# Design review: a minibinder against a Streptomyces tetratricopeptide repeat protein

## The starting design

The starting design was an 80-residue minibinder with three helices, set against a mostly helical surface of a tetratricopeptide repeat protein from Streptomyces.

Target sequence: MLSRHNLASALARQGEHAEAARLLQQALDDHARVLGVTHPHTLASRDSLGLALDAMGEHAEAVRLHRQTLDDRIRVLGSNHPATSTSRHILASALARMGEREEAVRLATTDPR

Starting binder sequence: MSEEKKKKIGRAIDLYGKQMIQVDIILKKMGYIKEDRPPPPDWKDFAREHLENFSEEELDEVIKSLEDFVEKFKKFMASN

Predicted complex (target, then binder):
Amino acid sequence: MLSRHNLASALARQGEHAEAARLLQQALDDHARVLGVTHPHTLASRDSLGLALDAMGEHAEAVRLHRQTLDDRIRVLGSNHPATSTSRHILASALARMGEREEAVRLATTDPR
Amino acid sequence: MSEEKKKKIGRAIDLYGKQMIQVDIILKKMGYIKEDRPPPPDWKDFAREHLENFSEEELDEVIKSLEDFVEKFKKFMASN
């Protein structure tokens, strides 16, 4: 049995993430035009782009998208809606990866029971 | 509304439906999601109503962007 993992495969995966992010950004722009910027499917597409950006190490841009999505969901669905809570946790996780632990903890403990 | 505009709206909806499927394929291939995300059940009616407010020039731009995405998706899948 042979293992085929090597540096070239790792570099190719980094390139795949970058290309995926470019495609996901274009799709997000199309979603916003066809369905509107605050449509639930457009908001889900923004979260998906943020996940791709995090995988690429673009944590600041991922935080920006997740924060915008959280703000939009609060406005549309309310602070206590399950989708808003999901957005809060996604943002907290992204902030923690950036080293913004104080804000991440505040977000994680804002969710009322 | 002109027949030409109706055909453009139908084309855009058809291409956008394909794009949603292609996006889920990308997300699963990259490991960002595990399962398909079904679209909202009334997305076609909503999109049609929204696109009826577009000029034909705006519809042409939407269609061009959606067609460009299909080609980029094919290249992405062939290369990766």
């Amino acid at each position: 049995m042979l293992s085929r993992h090597n540096l070239a495969s790792a570099l190719a995966r980094q390139g795949e993430h970058a290309e995926a992010a470019r495609l996901l950004q274009q799709a997000l722009d199309d979603h916003a035009r066809v369905l509107g910027v605050t449509h639930p499917h457009t908001l889900a597409s923004r979260d998906s782009l943020g996940l791709a950006l995090d995988a690429m190490g673009e944590h600041a841009e991922a935080v920006r998208l997740h924060r915008q999505t959280l703000d939009d969901r609060i406005r549309v669905l309310g602070s206590n809606h399950p989708a808003t809570s999901t957005s809060r946790h996604i943002l907290a996780s992204a902030l923690a990866r950036m080293g913004e632990r104080e804000e991440a903890v505040r977000l994680a403990t804002t969710d009322p029971r | 509304m002109s027949e030409e505009k109706k055909k453009k709206i139908g084309r855009a909806i058809d291409l956008y439906g394909k794009q949603m499927i292609q996006v889920d394929i990308i997300l699963k291939k990259m490991g960002y999601i595990k399962e398909d995300r079904p679209p909202p059940p009334d997305w076609k009616d909503f999109a049609r109503e929204h696109l009826e407010n577009f000029s034909e020039e705006e519809l042409d731009e939407v269609i061009k962007s959606l067609e460009d995405f299909v080609e980029k998706f094919k290249k992405f899948m062939a290369s990766n």

Every structure and binding outcome described here was predicted by computation, and none was measured.

The binder's first helix ran from Y16, against target H31, V34 and L35, to M30, against target E16, H17 and A20. In the following loop, Y32 and R37 hydrogen-bonded to target H17 and S48, respectively. The second helix covered target V34, L35 and H39, and the third lay along target L23, Q26, D30 and R33. Each candidate was made from, and compared with, the best design so far, called the parent sequence. All substitutions were in the binder.

## The loop at position 32 and the third helix

The first candidate was Y32->K/F69->L. Binder Y32 had hydrogen-bonded to target H17 and touched L24 and A52, while F69 had rested on target L23, Q26 and A27. With both applied, contact with the target was predicted to weaken. K32 formed a salt bridge with target D54 and touched A55, but sat near the like charge of target R97. L69 no longer reached target L23, and binder I26 lost it too. Repulsion and poorer packing may both have contributed.

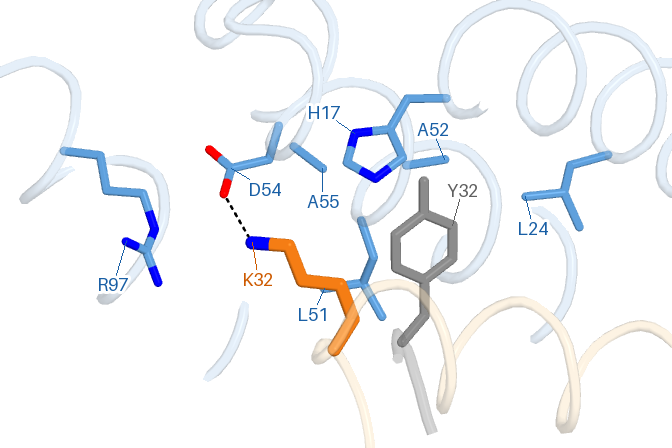
Y32->K, with the old side chain in gray, the new one in orange and target residues, including H17, D54 and R97, in blue. These views use one predicted model apiece and draw its polar contacts as dashes; only those that persist from model to model count as bonds in the text.

Y32->F removed only the hydroxyl from the residue bonded to target H17. It yielded a binder expected to grip about as firmly as the parent sequence. F32 left target H17 and L24 and lay against A52, A55 and M56, suggesting that nonpolar contact could stand in for the hydrogen bond.

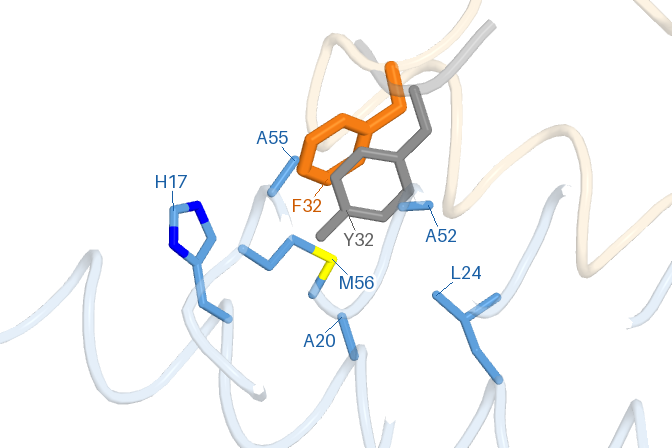
Y32->F among target H17, L24, A52, A55 and M56.

N80->R changed the binder's terminal residue, which had touched target E16. The prediction: essentially no change in binding. Despite their opposite charges, R80 only grazed target E16, perhaps because a chain end is too mobile to hold a salt bridge.

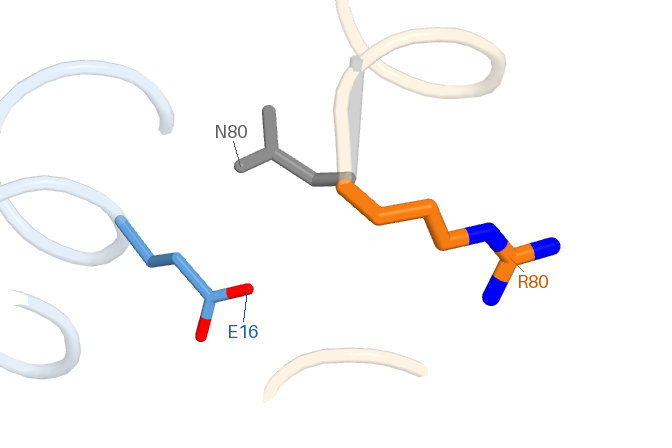
N80->R beside target E16.

K72->Y replaced a lysine that lay on target L23 and hydrogen-bonded to Q26. The substitution spared predicted affinity. Y72 touched both target residues without that bond, and binder D68 also lost its bond to target Q26. Either the bonds mattered little or the ring made up for them.

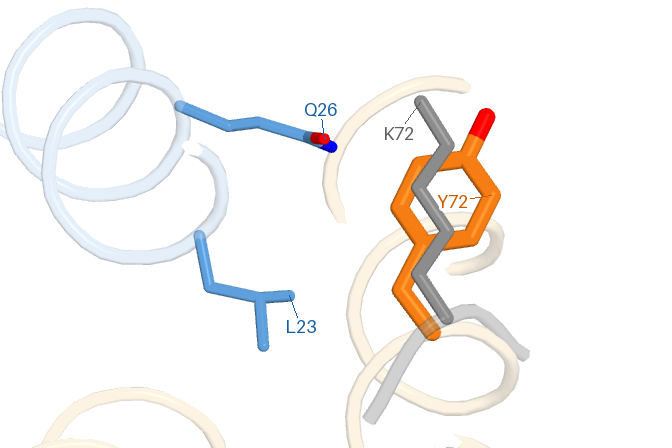
K72->Y with target L23 and Q26.

## Around target R33 to H39, and the flanking helices

F46->M/F73->Y altered one ring that covered target L35 and H39 and another that only brushed target L23. With this pair applied, modelled binding persisted about unchanged. M46 kept only target H39, and Y73 stayed marginal, so neither phenylalanine appeared essential.

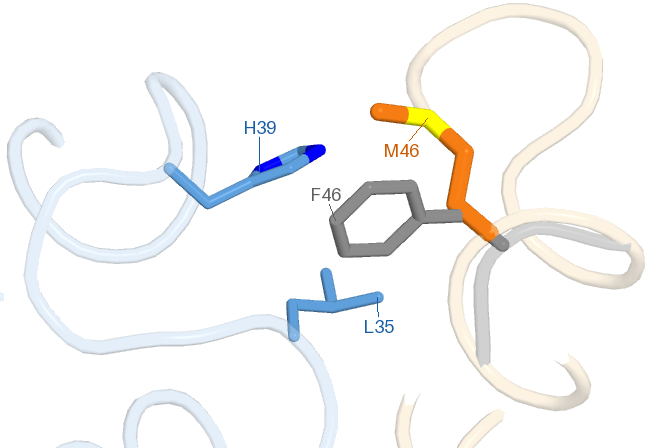
F46->M with target L35 and H39.

F54->A cut back a loop residue that had skimmed target R33. The resulting binder was predicted to hold about as firmly as the parent sequence. A54 made no stable contact with the target, and there had probably been little to lose.

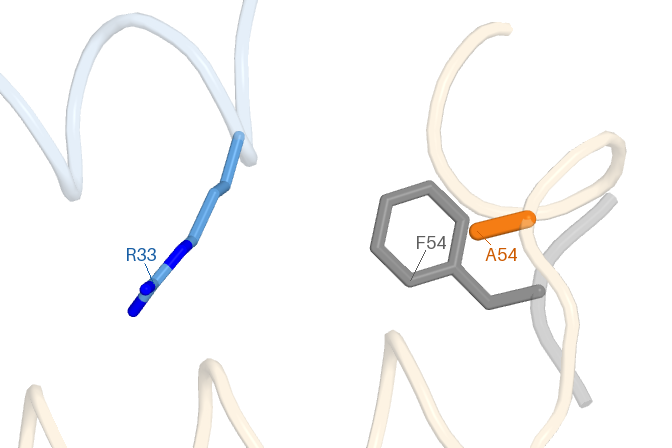
F54->A near target R33.

H50->F replaced a histidine that hydrogen-bonded to the backbone of target R33 and leaned on V34. The computed result: no real change in binding. F50 spread across target R33, V34, L35 and G36, and this broader contact may have just offset the lost bond.

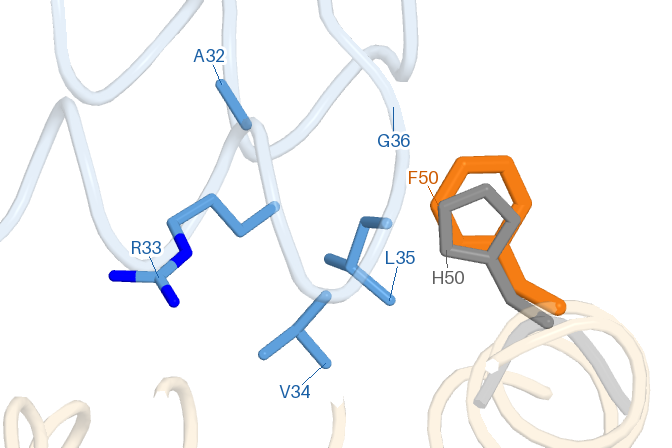
H50->F beside target A32 through G36.

In Q19->Y/S65->Y, both original residues had hydrogen-bonded to target D30. Binder Q19 had also touched target A27, and the backbone of S65 had bonded to target Q26. The pair compromised predicted affinity. Y19 kept its contacts and added a bond to the backbone of target Q26, while Y65 lost target D30 and lay against R33. Binder D68 and F69 lost contact with target Q26 and A27, respectively. Two large rings may have crowded this area, though neither was tested alone.

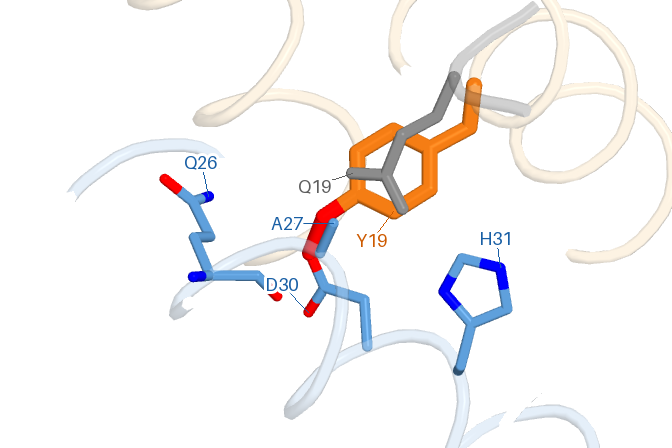
Q19->Y with target Q26, A27, D30 and H31.

F46->S/F54->Y removed the ring on target L35 and H39 and added a hydroxyl to the ring near target R33. With these applied, binding was expected to stay much the same. S46 scarcely reached the target, whereas Y54 rested on target R33 and bonded to its backbone. A loss and a gain may have cancelled, or both may have been small.

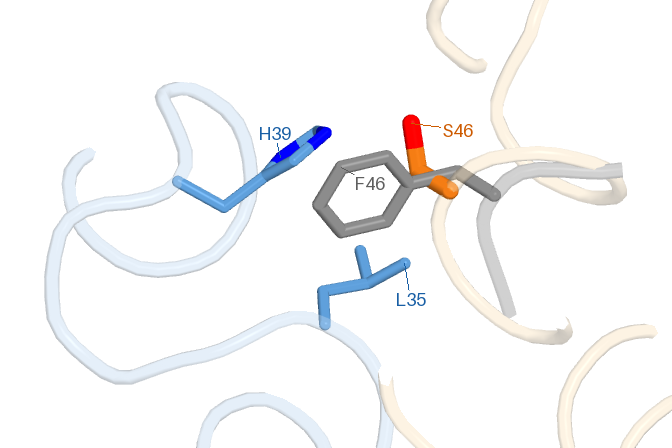
F46->S with target L35 and H39.

F54->Y/F73->M changed two residues in only glancing contact with target R33 and L23, respectively. It yielded a binder with about the same predicted grip as the parent sequence. Y54 again bonded to the backbone of target R33, and M73 had no lasting contact. The added bond seemed to be worth little.

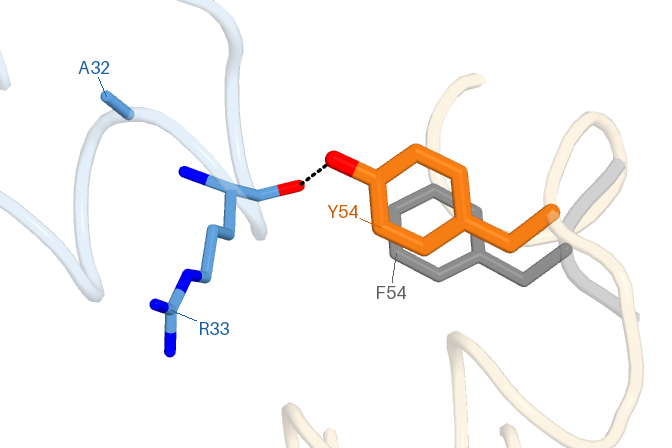
F54->Y beside target A32 and R33.

## The patches around target L23, L24 and V34

Y32->L/H50->E replaced the residues that hydrogen-bonded to target H17 and to the backbone of target R33. The prediction: binding about level with the parent sequence. Both bonds disappeared, but L32 nestled against target L51 and A52, and E50 still touched target V34. As with F32, nonpolar contact seemed sufficient in the loop.

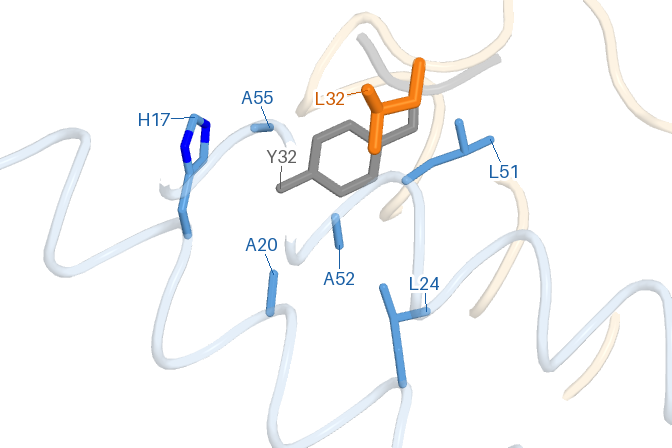
Y32->L among target H17, L24, L51 and A52.

F46->Q/S65->Q exchanged the ring on target L35 and H39 and the serine bonded to target Q26 and D30. The pair left modelled affinity essentially intact. Q46 hydrogen-bonded to target H39, while Q65 kept its backbone bond to target Q26 and traded target D30 for R33. New polar contacts plausibly compensated for those lost.

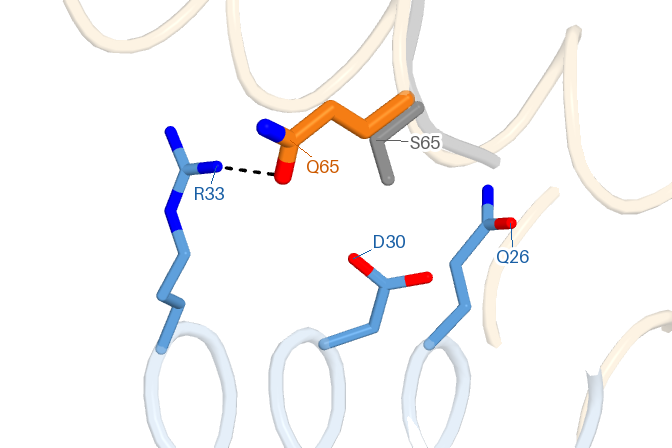
S65->Q with target Q26, D30 and R33.

Y16->F/F76->M was also made on the starting sequence. Binder Y16 had hydrogen-bonded to target H31 and touched V34 and L35, and F76 had covered target E19, A20 and L23. With both applied, contact with the target was predicted to strengthen, and this candidate became the parent sequence. F16 kept all three neighbours without the bond, and M76 touched target E19 and L23. Shedding a hydroxyl in a largely nonpolar site may have helped, as may methionine's flexibility, but the contacts did not show which mattered.

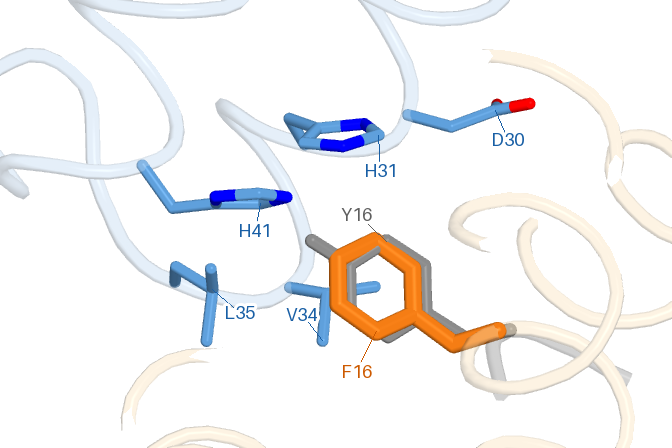
Y16->F among target H31, V34, L35 and H41.

H50->I put a branched aliphatic side chain in place of the histidine that touched target V34 and bonded to the backbone of R33. It yielded a binder expected to grip more firmly, and was carried forward. I50 sat on target V34 and L35, and binder R37 gained packing and a hydrogen bond at target A44. Since phenylalanine and glutamate had brought no gain, shape probably mattered along with hydrophobicity, although both were tried on the earlier parent sequence and glutamate only in a pair.

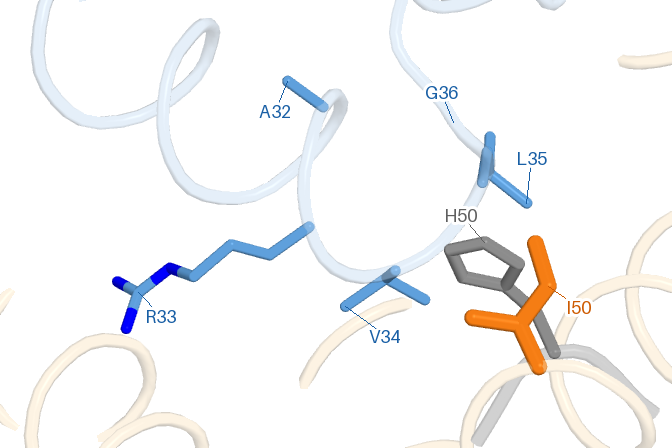
H50->I beside target R33, V34, L35 and G36.

M30->K/F69->K introduced two positive charges. Binder M30 had lain against target E16, H17 and A20, and F69 against target L23, Q26 and A27. The prediction: a far worse binder, which was not kept. It could not be placed reliably on the target, so no new contacts could be read. Burying charge where nonpolar side chains had fitted was a likely cause, but the two effects could not be separated.

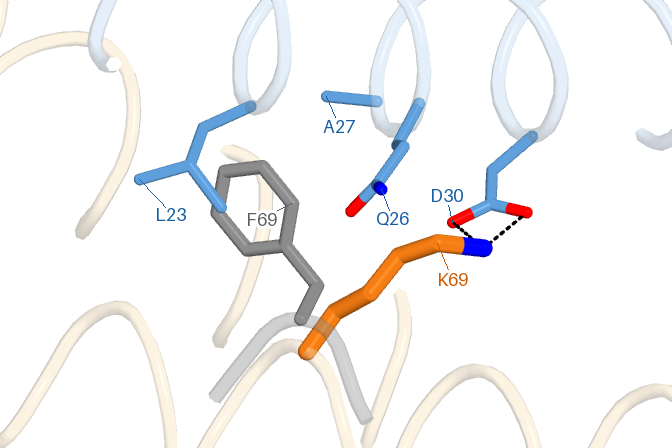
F69->K with target L23, Q26, A27 and D30.

L27->V shortened a first-helix residue that touched target L24 and S48. The substitution boosted predicted affinity and was retained. V27 kept only target L24, but binder V23, Y32 and I33 gained contacts with target L24, A20 and L51, respectively, while Y32 lost target A55. The smaller side chain probably let its neighbours settle closer.

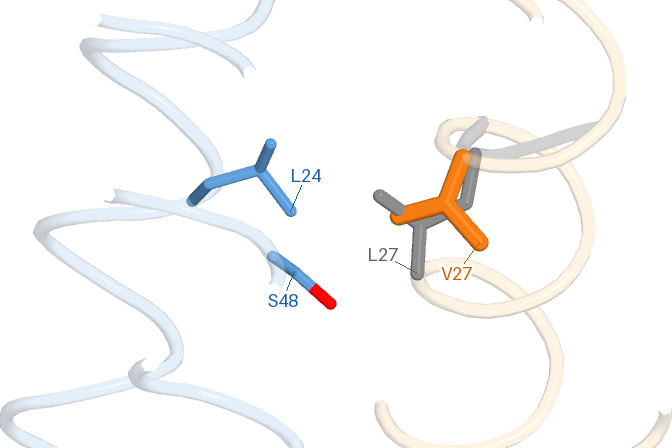
L27->V with target L24 and S48.

## The whole interface

The best design carried Y16->F/L27->V/H50->I/F76->M. It was predicted to bind far better than the starting design, and its interface was modelled with confidence.

Final binder sequence: MSEEKKKKIGRAIDLFGKQMIQVDIIVKKMGYIKEDRPPPPDWKDFAREILENFSEEELDEVIKSLEDFVEKFKKMMASN

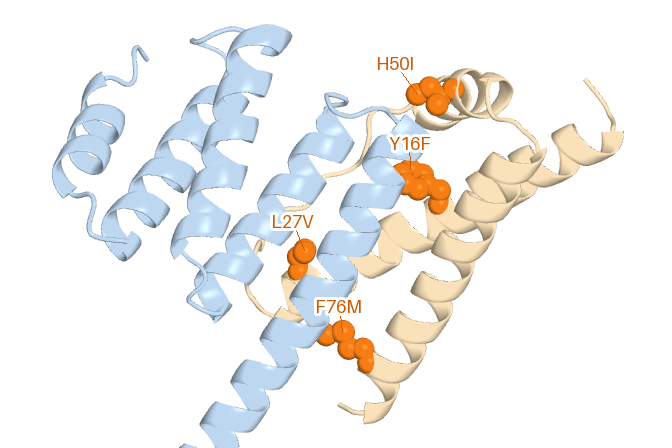
The final complex, with the target in pale blue, the binder in pale orange and the side chains that differ from the start as orange spheres.

The predictions favored well-fitted nonpolar side chains on two target patches. Target V34 and L35 were covered by binder F16 and I50, supported by F46 and L51. Target A20, L23 and L24 were covered by binder V23, I26, V27, Y32, F69 and M76. Isoleucine at 50 and the smaller valine at 27 each helped alone, whereas F16 and M76 were supported only as a pair. Between the patches, binder Q19 and S65 supplied hydrogen bonds to target D30.

Binder position 32 accepted aromatic or aliphatic residues, and positions 46, 54, 72, 73 and 80 tolerated every replacement tried. Extra hydrogen bonds from positions 46 and 54 brought no evident gain. On the evidence of paired substitutions, the predictions favored keeping F69, avoiding lysine at 30, 32 and 69, and avoiding bulky rings at 19 and 65 together.